The target is the putative host cell surface-exposed lipoprotein Ltp-like HTH region domain-containing protein from Gordonia mangrovi.

Target sequence, possibly a single domain: MMGMSKQGLIRQLSSDAGDGFSVKDATVAVNHIEQQGDVDWNAEAVEAGQAYLDMMGMSRSGLIQQLTSDAGDQFTLEQATYAADQLGV

Starting nanobody, numbered sequentially along the chain: QVQLVESGGGVVQTGDSLMLSCTVSGHTANLRVVGWFRQTPRKQREFVAAIDLRDGSAIYGNSVKGRFTVSRDNAKNMVYLRMNSLKPEDTAVYFCAVLRFWGVRSLYPEGYDYWGQGTQVTVSS

The predicted pose of the binder on its target:
């Protein structure tokens, strides 16, 4: 999903500009996709982290802070740390 | 529907400053981010800067960091891009766009829901 976290995708699906699902229905849909193995949140975190590094320079701690921001990307710390490791920062 | 209109483009000399405006109108209640992009004929739209309308925080692409500043005036539904120390490489059509959520998708044109028509900036040697 082009570098989206689980919570980010739920937010996108439940927004007025997105698909307009209730938060409950969006959560059910995302859980289903997750249960089917159709998404890898660690891979999404790497994709998002790469995007930030390509567009602007960041320290390891800056990248992790950006990826875990509650107002922003909402990746878990484990996912953001995995991404930082894979991207060599 | 949301409508965006850029203004303030023009022809300037290397080293000059220019300020672009983006007027956002229509159904704006849930918009969170305004992004600025630029495009030359041979290239895809390049990320320039984005601003969070709620708290005013901003991010900048590497090519413009330190030279460009984005700001907002929520009372007027306007966002500004102040471009200082302009170079010929800054010559492009500049677009503003809006997005509902802050995040990595704000770095990419494909992440934005509504776009302006663009305004030309030309920087002479």
């Amino acid at each position: 999903m082009m570098g989206m976290s689980k919570q980010g995708l739920i937010r996108q699906l439940s927004s007025d500009a997105g698909d307009g699902f209730s938060v409950k229905d969006a959560t059910v849909a995302v859980n289903h996709i997750e249960q089917q193995g159709d998404v890898d949140w660690n891979a999404e975190a790497v994709e998002a982290g790469q995007a930030y590094l390509d567009m602007m320079g960041m320290s390891r701690s800056g990248l992790i802070q950006q990826l875990t921001s509650d107002a922003g990307d909402q990746f878990t710390l484990e996912q953001a740390t995995y991404a930082a490791d894979q991207l060599g920062v | 529907q949301v409508q965006l209109v850029e203004s303030g483009g023009g022809v300037v000399q290397t080293g000059d400053s220019l300020m672009l405006s983006c007027t956002v109108s229509g159904h704006t209640a849930n918009l969170r981010v305004v992004g600025w992009f630029r495009q030359t004929p041979r290239k895809q739209r390049e990320f320039v800067a984005a601003i969070d309308l709620r708290d005013g925080s901003a991010i900048y692409g590497n090519s413009v960091k330190g030279r460009f500043t984005v700001s907002r005036d929520n009372a007027k539904n306007m966002v500004y891009l102040r471009m200082n120390s302009l170079k010929p490489e800054d010559t492009a059509v500049y677009f503003c766009a809006v997005l509902r959520f802050w995040g990595v998708r704000s770095l990419y044109p494909e992440g934005y829901d509504y776009w302006g028509q663009g305004t030309q900036v030309t920087v002479s040697s």

All structures and binding effects here are computed, and only experiments could confirm them.

## Trial 1: R105H, Y108N

In the binder's CDR3 loop, R105 rests against the target's M4 and Y108 against its A51. What happens with R105H and Y108N? Computed binding goes down, and the binder has no reliable placement. Shorter side chains may fail to reach these nonpolar partners, but either replacement could be responsible.

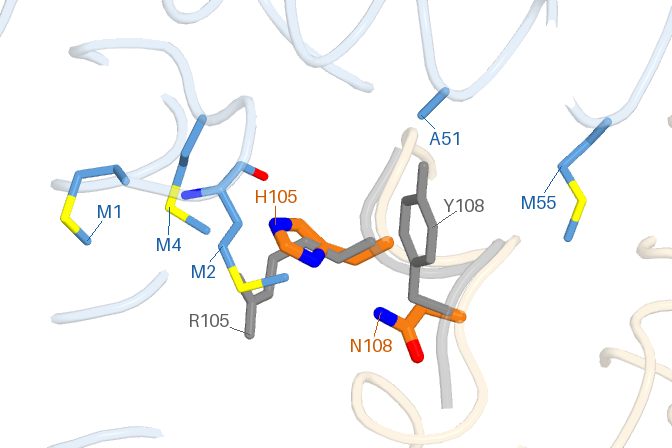
R105H and Y108N near target M2, M4, A51 and M55, with old side chains gray, new ones orange and target residues blue. The close-ups each come from a single predicted structure, whose polar contacts are dashed; the text follows the consensus of the predictions, so the two can differ.

## Trial 2: Y108P

What about Y108P alone, changing the starting design's tyrosine that touches target A51? The predicted loss is large, with no trustworthy model of the complex. Proline removes the aromatic ring and restricts the backbone, and either effect might unsettle CDR3.

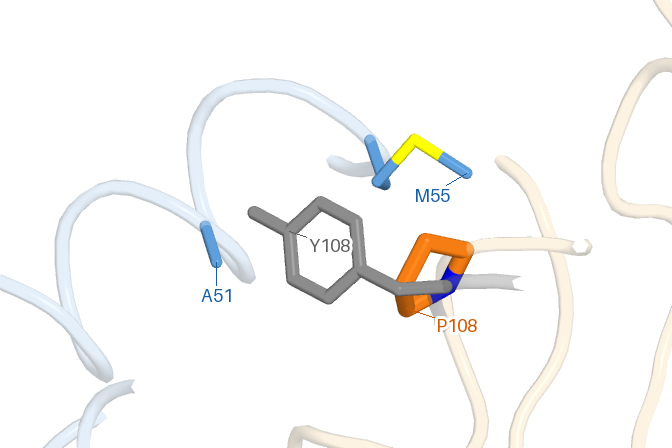
Y108P beside target A51 and M55.

## Trial 3: F101E, V104L, R105F

Binder F101 lies against target R11 and S15, and R105 against M4. V104 contacts target A48 and Y52 while its backbone hydrogen-bonds to Y52 and D73. How do F101E, V104L and R105F fare? They rank far worse. The binding arrangement becomes uncertain, so contacts cannot identify the cause.

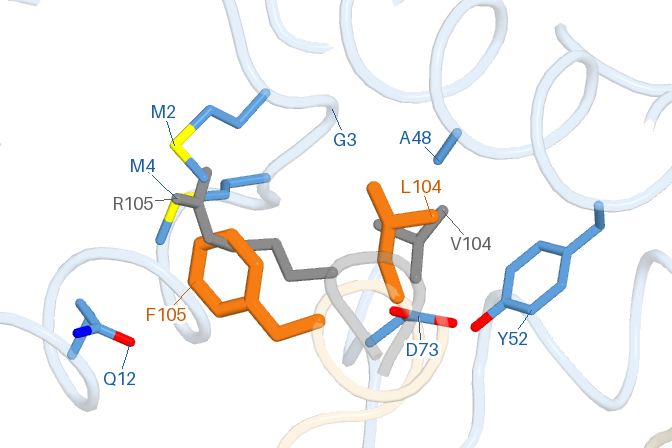
V104L and R105F near target M4, A48, Y52 and D73.

## Trial 4: I59K, R100E

I59, in the binder's CDR2, touches target M56, while R100 in CDR3 touches target S15 and A17. What do I59K and R100E do? Predicted affinity increases, making this the best design so far.

K59 reaches both Y52 and M56 of the target, and E100 hydrogen-bonds to S15. Elsewhere, binder F47 meets target M56, Y108 meets M2, and W102 forms a backbone hydrogen bond with A71. Lysine's long chain may extend the packing, and glutamate can accept a bond from serine, but their contributions are not separated.

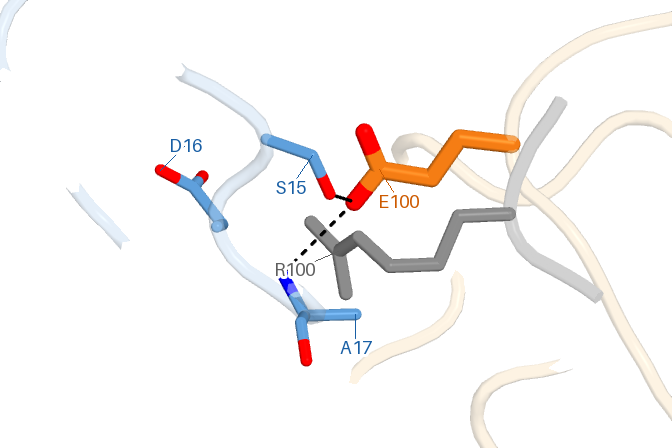
R100E beside target S15, D16 and A17.

## Trial 5: K59M, E100N, F101V

Binder K59 now contacts target Y52 and M56, E100 bonds to S15, and F101 leans on R11. Where do K59M, E100N and F101V take the design? Computed binding goes down. M59 and N100 keep the same partners, but V101 only grazes target R11 and G72, and binder F47, W102 and D113 each lose a contact. The missing ring is one plausible cause.

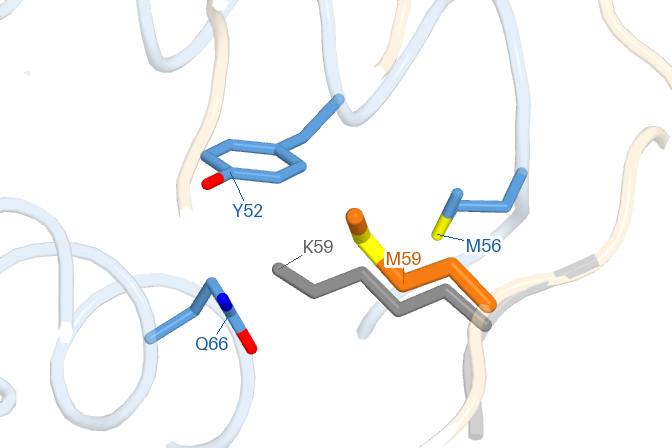
K59M near target Y52, M56 and Q66.

## Trial 6: W102M, V104R, D113N

The backbone of binder W102 bonds to target Q66 and A71, V104 sits against A48 and Y52, and D113 touches A17. What follows from W102M, V104R and D113N? A large predicted loss, with no dependable pose. A long, charged arginine may suit valine's nonpolar site poorly, though the other replacements could contribute.

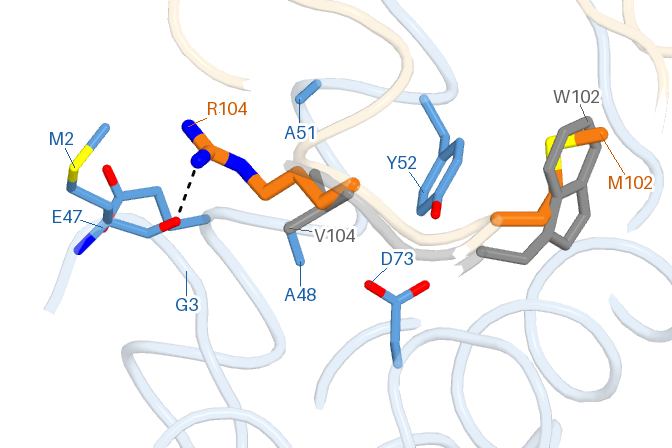
V104R and W102M near target A48, A51, Y52 and D73.

## Trial 7: G103A, Y114W

Binder G103 bonds through its backbone to target Y52, and Y114 contacts target A17. How does adding bulk with G103A and Y114W turn out? The design ranks worse. A103 keeps the bond, and binder V104 and L107 gain contacts with target G3 and M56, but W114 has no stable partner. Losing the A17 contact may matter.

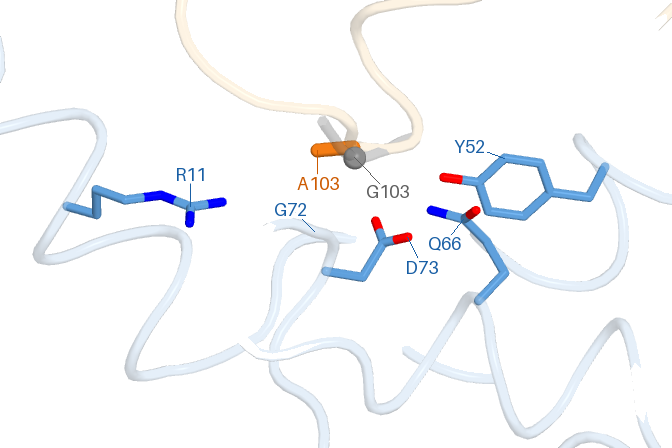
G103A near target Y52, G72 and D73.

## Trial 8: N30S, G103N

N30, in the binder's CDR1, hydrogen-bonds to target D16, and G103 has its backbone bond to Y52. What comes of N30S and G103N? A predicted gain, and both are carried forward. S30 makes no lasting contact, while N103 keeps the bond and also rests on target D73. Asparagine may fill space that glycine leaves empty, and it tolerates some of glycine's unusual backbone angles. Neither replacement is tested alone.

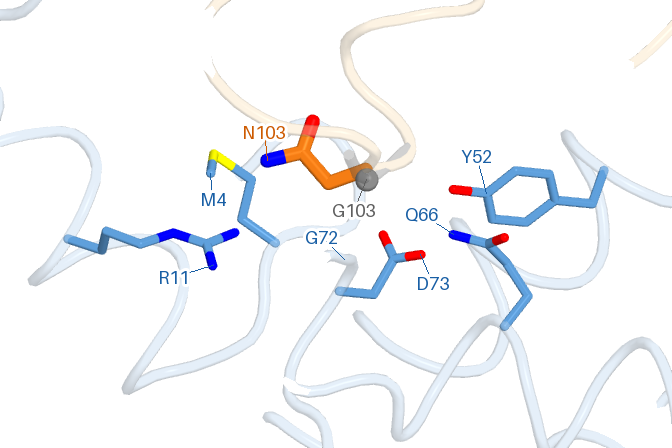
G103N near target Y52, G72 and D73.

## Trial 9: F101L, Y108V

In the best design so far, F101 covers target R11 and S15, and Y108 spans M2, A51 and M55. Can F101L and Y108V stand in for these rings? Predicted affinity decreases sharply. L101 touches target R11 and A71, V108 has no steady partner, and binder E100 loses its bonds to S15 and A17. Being hydrophobic is apparently not enough for at least one of these positions.

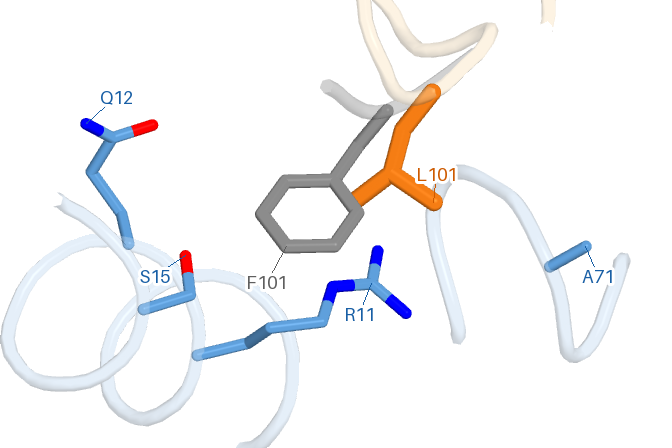
F101L near target R11, Q12, S15 and A71.

## Trial 10: V104S, Y108D

Binder V104 nestles among target G3, A48 and Y52, while Y108 contacts M2, A51 and M55. How do the polar replacements V104S and Y108D do? They rank far worse. S104 adds a hydrogen bond to the backbone of target G3, but D108 loses the tyrosine's contacts. A new bond probably cannot make up for stripping hydrophobic cover from this patch.

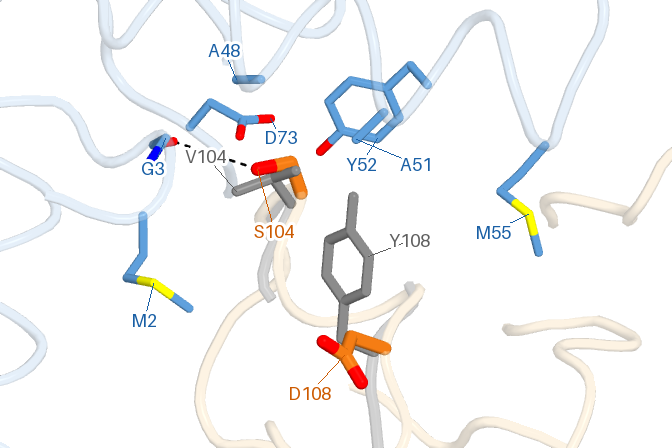
V104S and Y108D near target G3, A48, A51, Y52 and M55.

## Trial 11: V104L, D113S

Binder V104 has those same neighbors, and D113 just brushes target A17. What is the effect of V104L and D113S? Computed binding goes down steeply. L104 keeps valine's partners and S113 has none, while binder E100, R105 and L107 lose contacts with target S15, Q12 and A51, respectively. The larger leucine may nudge the loop out of position.

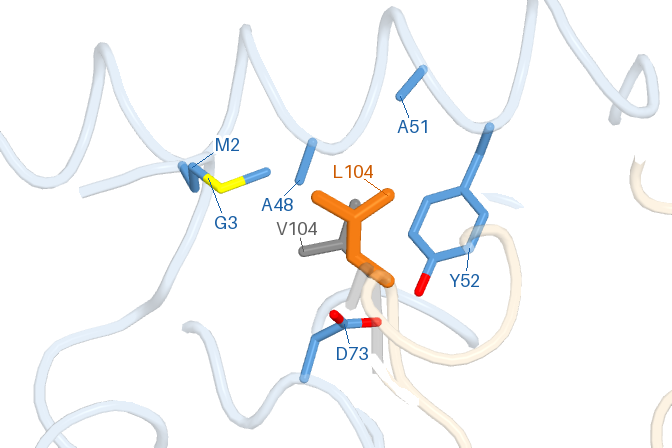
V104L near target G3, A48, Y52 and D73.

## Trial 12: W102F

Binder W102 hydrogen-bonds to target Q66 through both backbone and side chain. What does W102F change? Predicted affinity increases, and this becomes the best design so far. F102 keeps the backbone bond and packs against target Y52 and Q66, while binder F101 trades S15 for A71 and E100 lets go of A17. This single replacement suggests that the fit of a smaller ring matters more than tryptophan's side-chain bond.

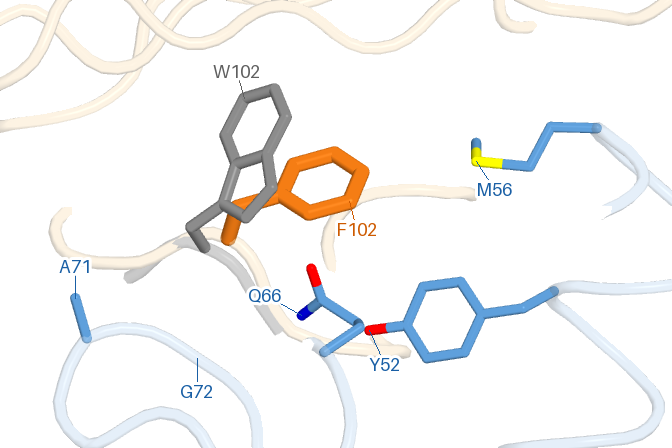
W102F near target Y52, Q66 and A71.

## Trial 13: R105Q, Y108I, D113E

Binder R105 touches target M4 and bonds to Q12, while Y108 and D113 only skim A51 and A17, respectively. How do R105Q, Y108I and D113E compare? The result is a predicted loss. Q105 keeps M4 and bonds to the backbone of target M2, I108 finds no steady partner, and E113 grazes D16 and A17. The tyrosine may again be missed.

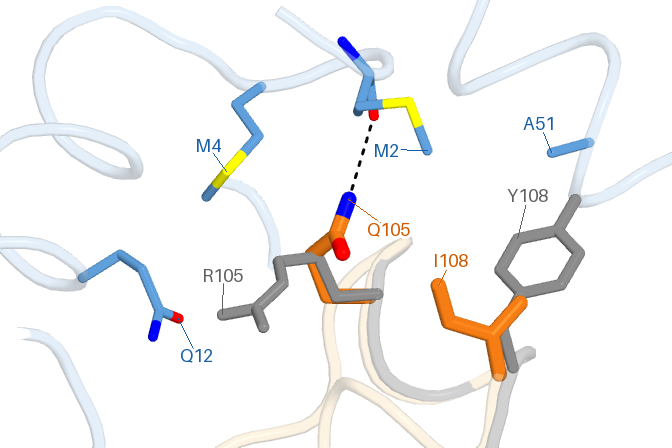
R105Q and Y108I near target M2, M4, Q12 and A51.

## Trial 14: F101Y, F102W, V104I

Binder F101 contacts target R11 and A71, F102 contacts Y52 and Q66, and V104 contacts G3, A48 and Y52. What if each grows, through F101Y, F102W and V104I? The design ranks far worse. Y101 loses target A71, W102 exchanges Y52 for M56, and I104 loses G3. Undoing W102F likely accounts for some of the drop, and the other two may add crowding.

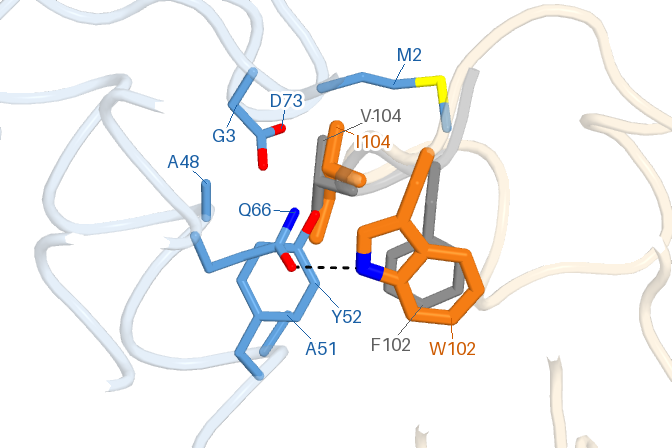
V104I and F102W near target G3, A48, Y52 and Q66.

## Trial 15: L107F

L107, in the binder's CDR3, lies on a hydrophobic helix face formed by target A51, Y52 and M55. How does L107F suit it? There is a large predicted loss. F107 keeps all three partners and adds target M56, so the contacts do not explain the result. The rigid ring may simply fit less well than leucine.

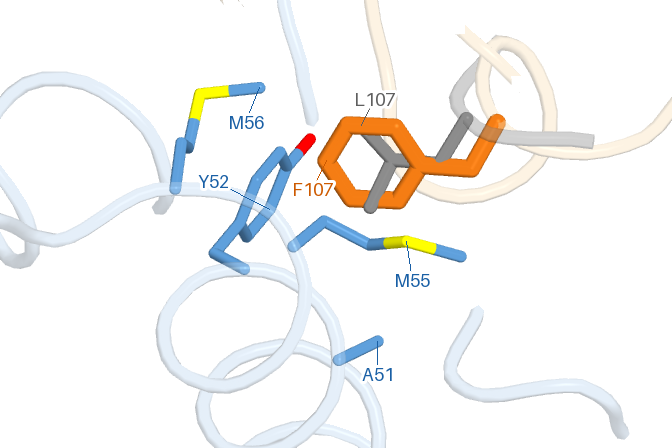
L107F against target A51, Y52, M55 and M56.

## Trial 16: Y108L

Binder Y108 makes only glancing contact with target A51 in the best design so far. Does Y108L make a difference? Computed binding goes down, and L108 has no stable contact. As with proline, changing this position alone is costly, so tyrosine may offer reach or loop support that its light contact understates.

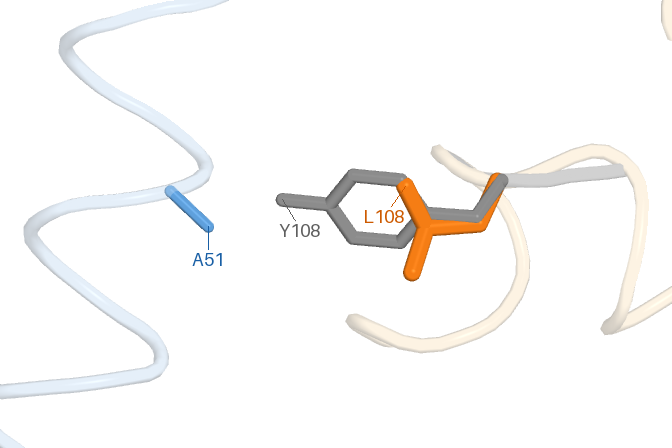
Y108L beside target A51.

## Trial 17: E100Y, F101L, V104Y

Binder E100 skims target S15, D16 and A17, F101 touches R11 and A71, and V104 sits among G3, A48 and Y52. What do E100Y, F101L and V104Y bring? Predicted affinity decreases greatly. Y104 spreads onto target M2 and A51, but Y100 has no steady partner, L101 keeps only R11, and binder F102 leaves Y52. The bulky ring at 104 may displace its neighbors.

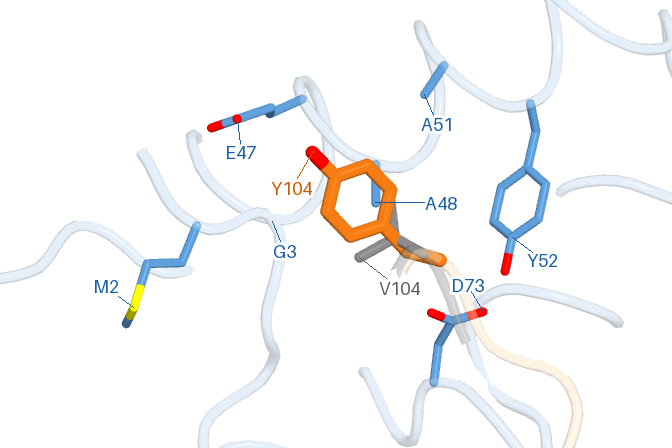
V104Y near target M2, G3, A48, A51 and Y52.

## Trial 18: S30G, E100R, R105E

Binder S30 has no regular partner, E100 lightly touches target S15 through A17, and R105 contacts M4 and bonds to Q12. What happens with S30G and the charge reversals E100R and R105E? The design ranks far worse. G30 stays unengaged and R100 bonds to target S15, while E105 barely reaches M4 and Q12. Either reversal could be to blame, and R100 may be repelled by the target's nearby R11.

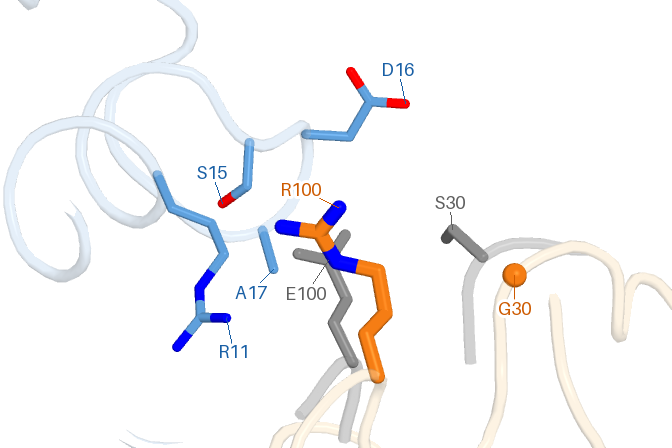
E100R and S30G near target R11, S15, D16 and A17.

## Trial 19: R32Q, R105Q, S106M

R32, in the binder's CDR1, grazes target A71, R105 contacts M4 and Q12, and S106 has no steady partner. How do R32Q, R105Q and S106M fare? Computed binding goes up, and all three are kept.

Q32 makes no lasting contact, Q105 bonds to the backbone of target M2, and M106 brushes Y52. Binder E100 and F101 now engage target Q12, perhaps because arginine has vacated it, although F47 loses M56 and F101 loses A71. R105Q also appears in trial 13's predicted loss, so it cannot take the credit alone.

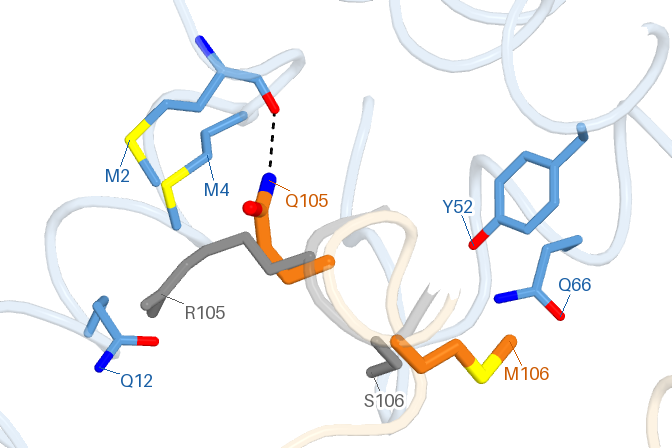
R105Q and S106M near target M2, M4, Q12 and Y52.

## What the predictions favor

Trial 19 gives the overall best design, which ranks far better than the start and has a confidently modelled interface. It carries N30S, R32Q, I59K, R100E, W102F, G103N, R105Q and S106M.

Final sequence: QVQLVESGGGVVQTGDSLMLSCTVSGHTASLQVVGWFRQTPRKQREFVAAIDLRDGSAKYGNSVKGRFTVSRDNAKNMVYLRMNSLKPEDTAVYFCAVLEFFNVQMLYPEGYDYWGQGTQVTVSS

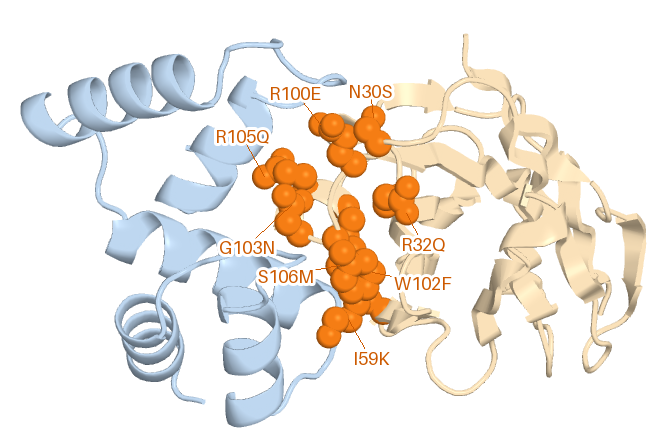
The final complex, with the target pale blue, the binder pale orange and side chains that differ from the start as orange spheres.

The predictions favor a CDR3 that fits closely against the target's A48, A51, Y52 and M55, using a compact valine at 104, leucine at 107 and tyrosine at 108. Phenylalanine is preferred at 102, where the backbone bonds to target Q66. Single replacements support the choices at 102, 107 and 108, while every change at 104 comes within a group showing a large predicted loss.

Around this core, grouped replacements point to glutamate at 100 for bonds to target Q12 and S15, phenylalanine at 101 against R11, asparagine at 103 against G72 and D73, and glutamine at 105 for the M2 backbone. Binder K59 packs against target M56 and Q66, and the untested framework residues N62 and K65 bond to the target backbone around M55 and G57.

The predictions argue against resizing 104, enlarging 102 or 107, and removing the ring at 101 or 108. On this target, extra contacts alone are a poor guide to computed binding.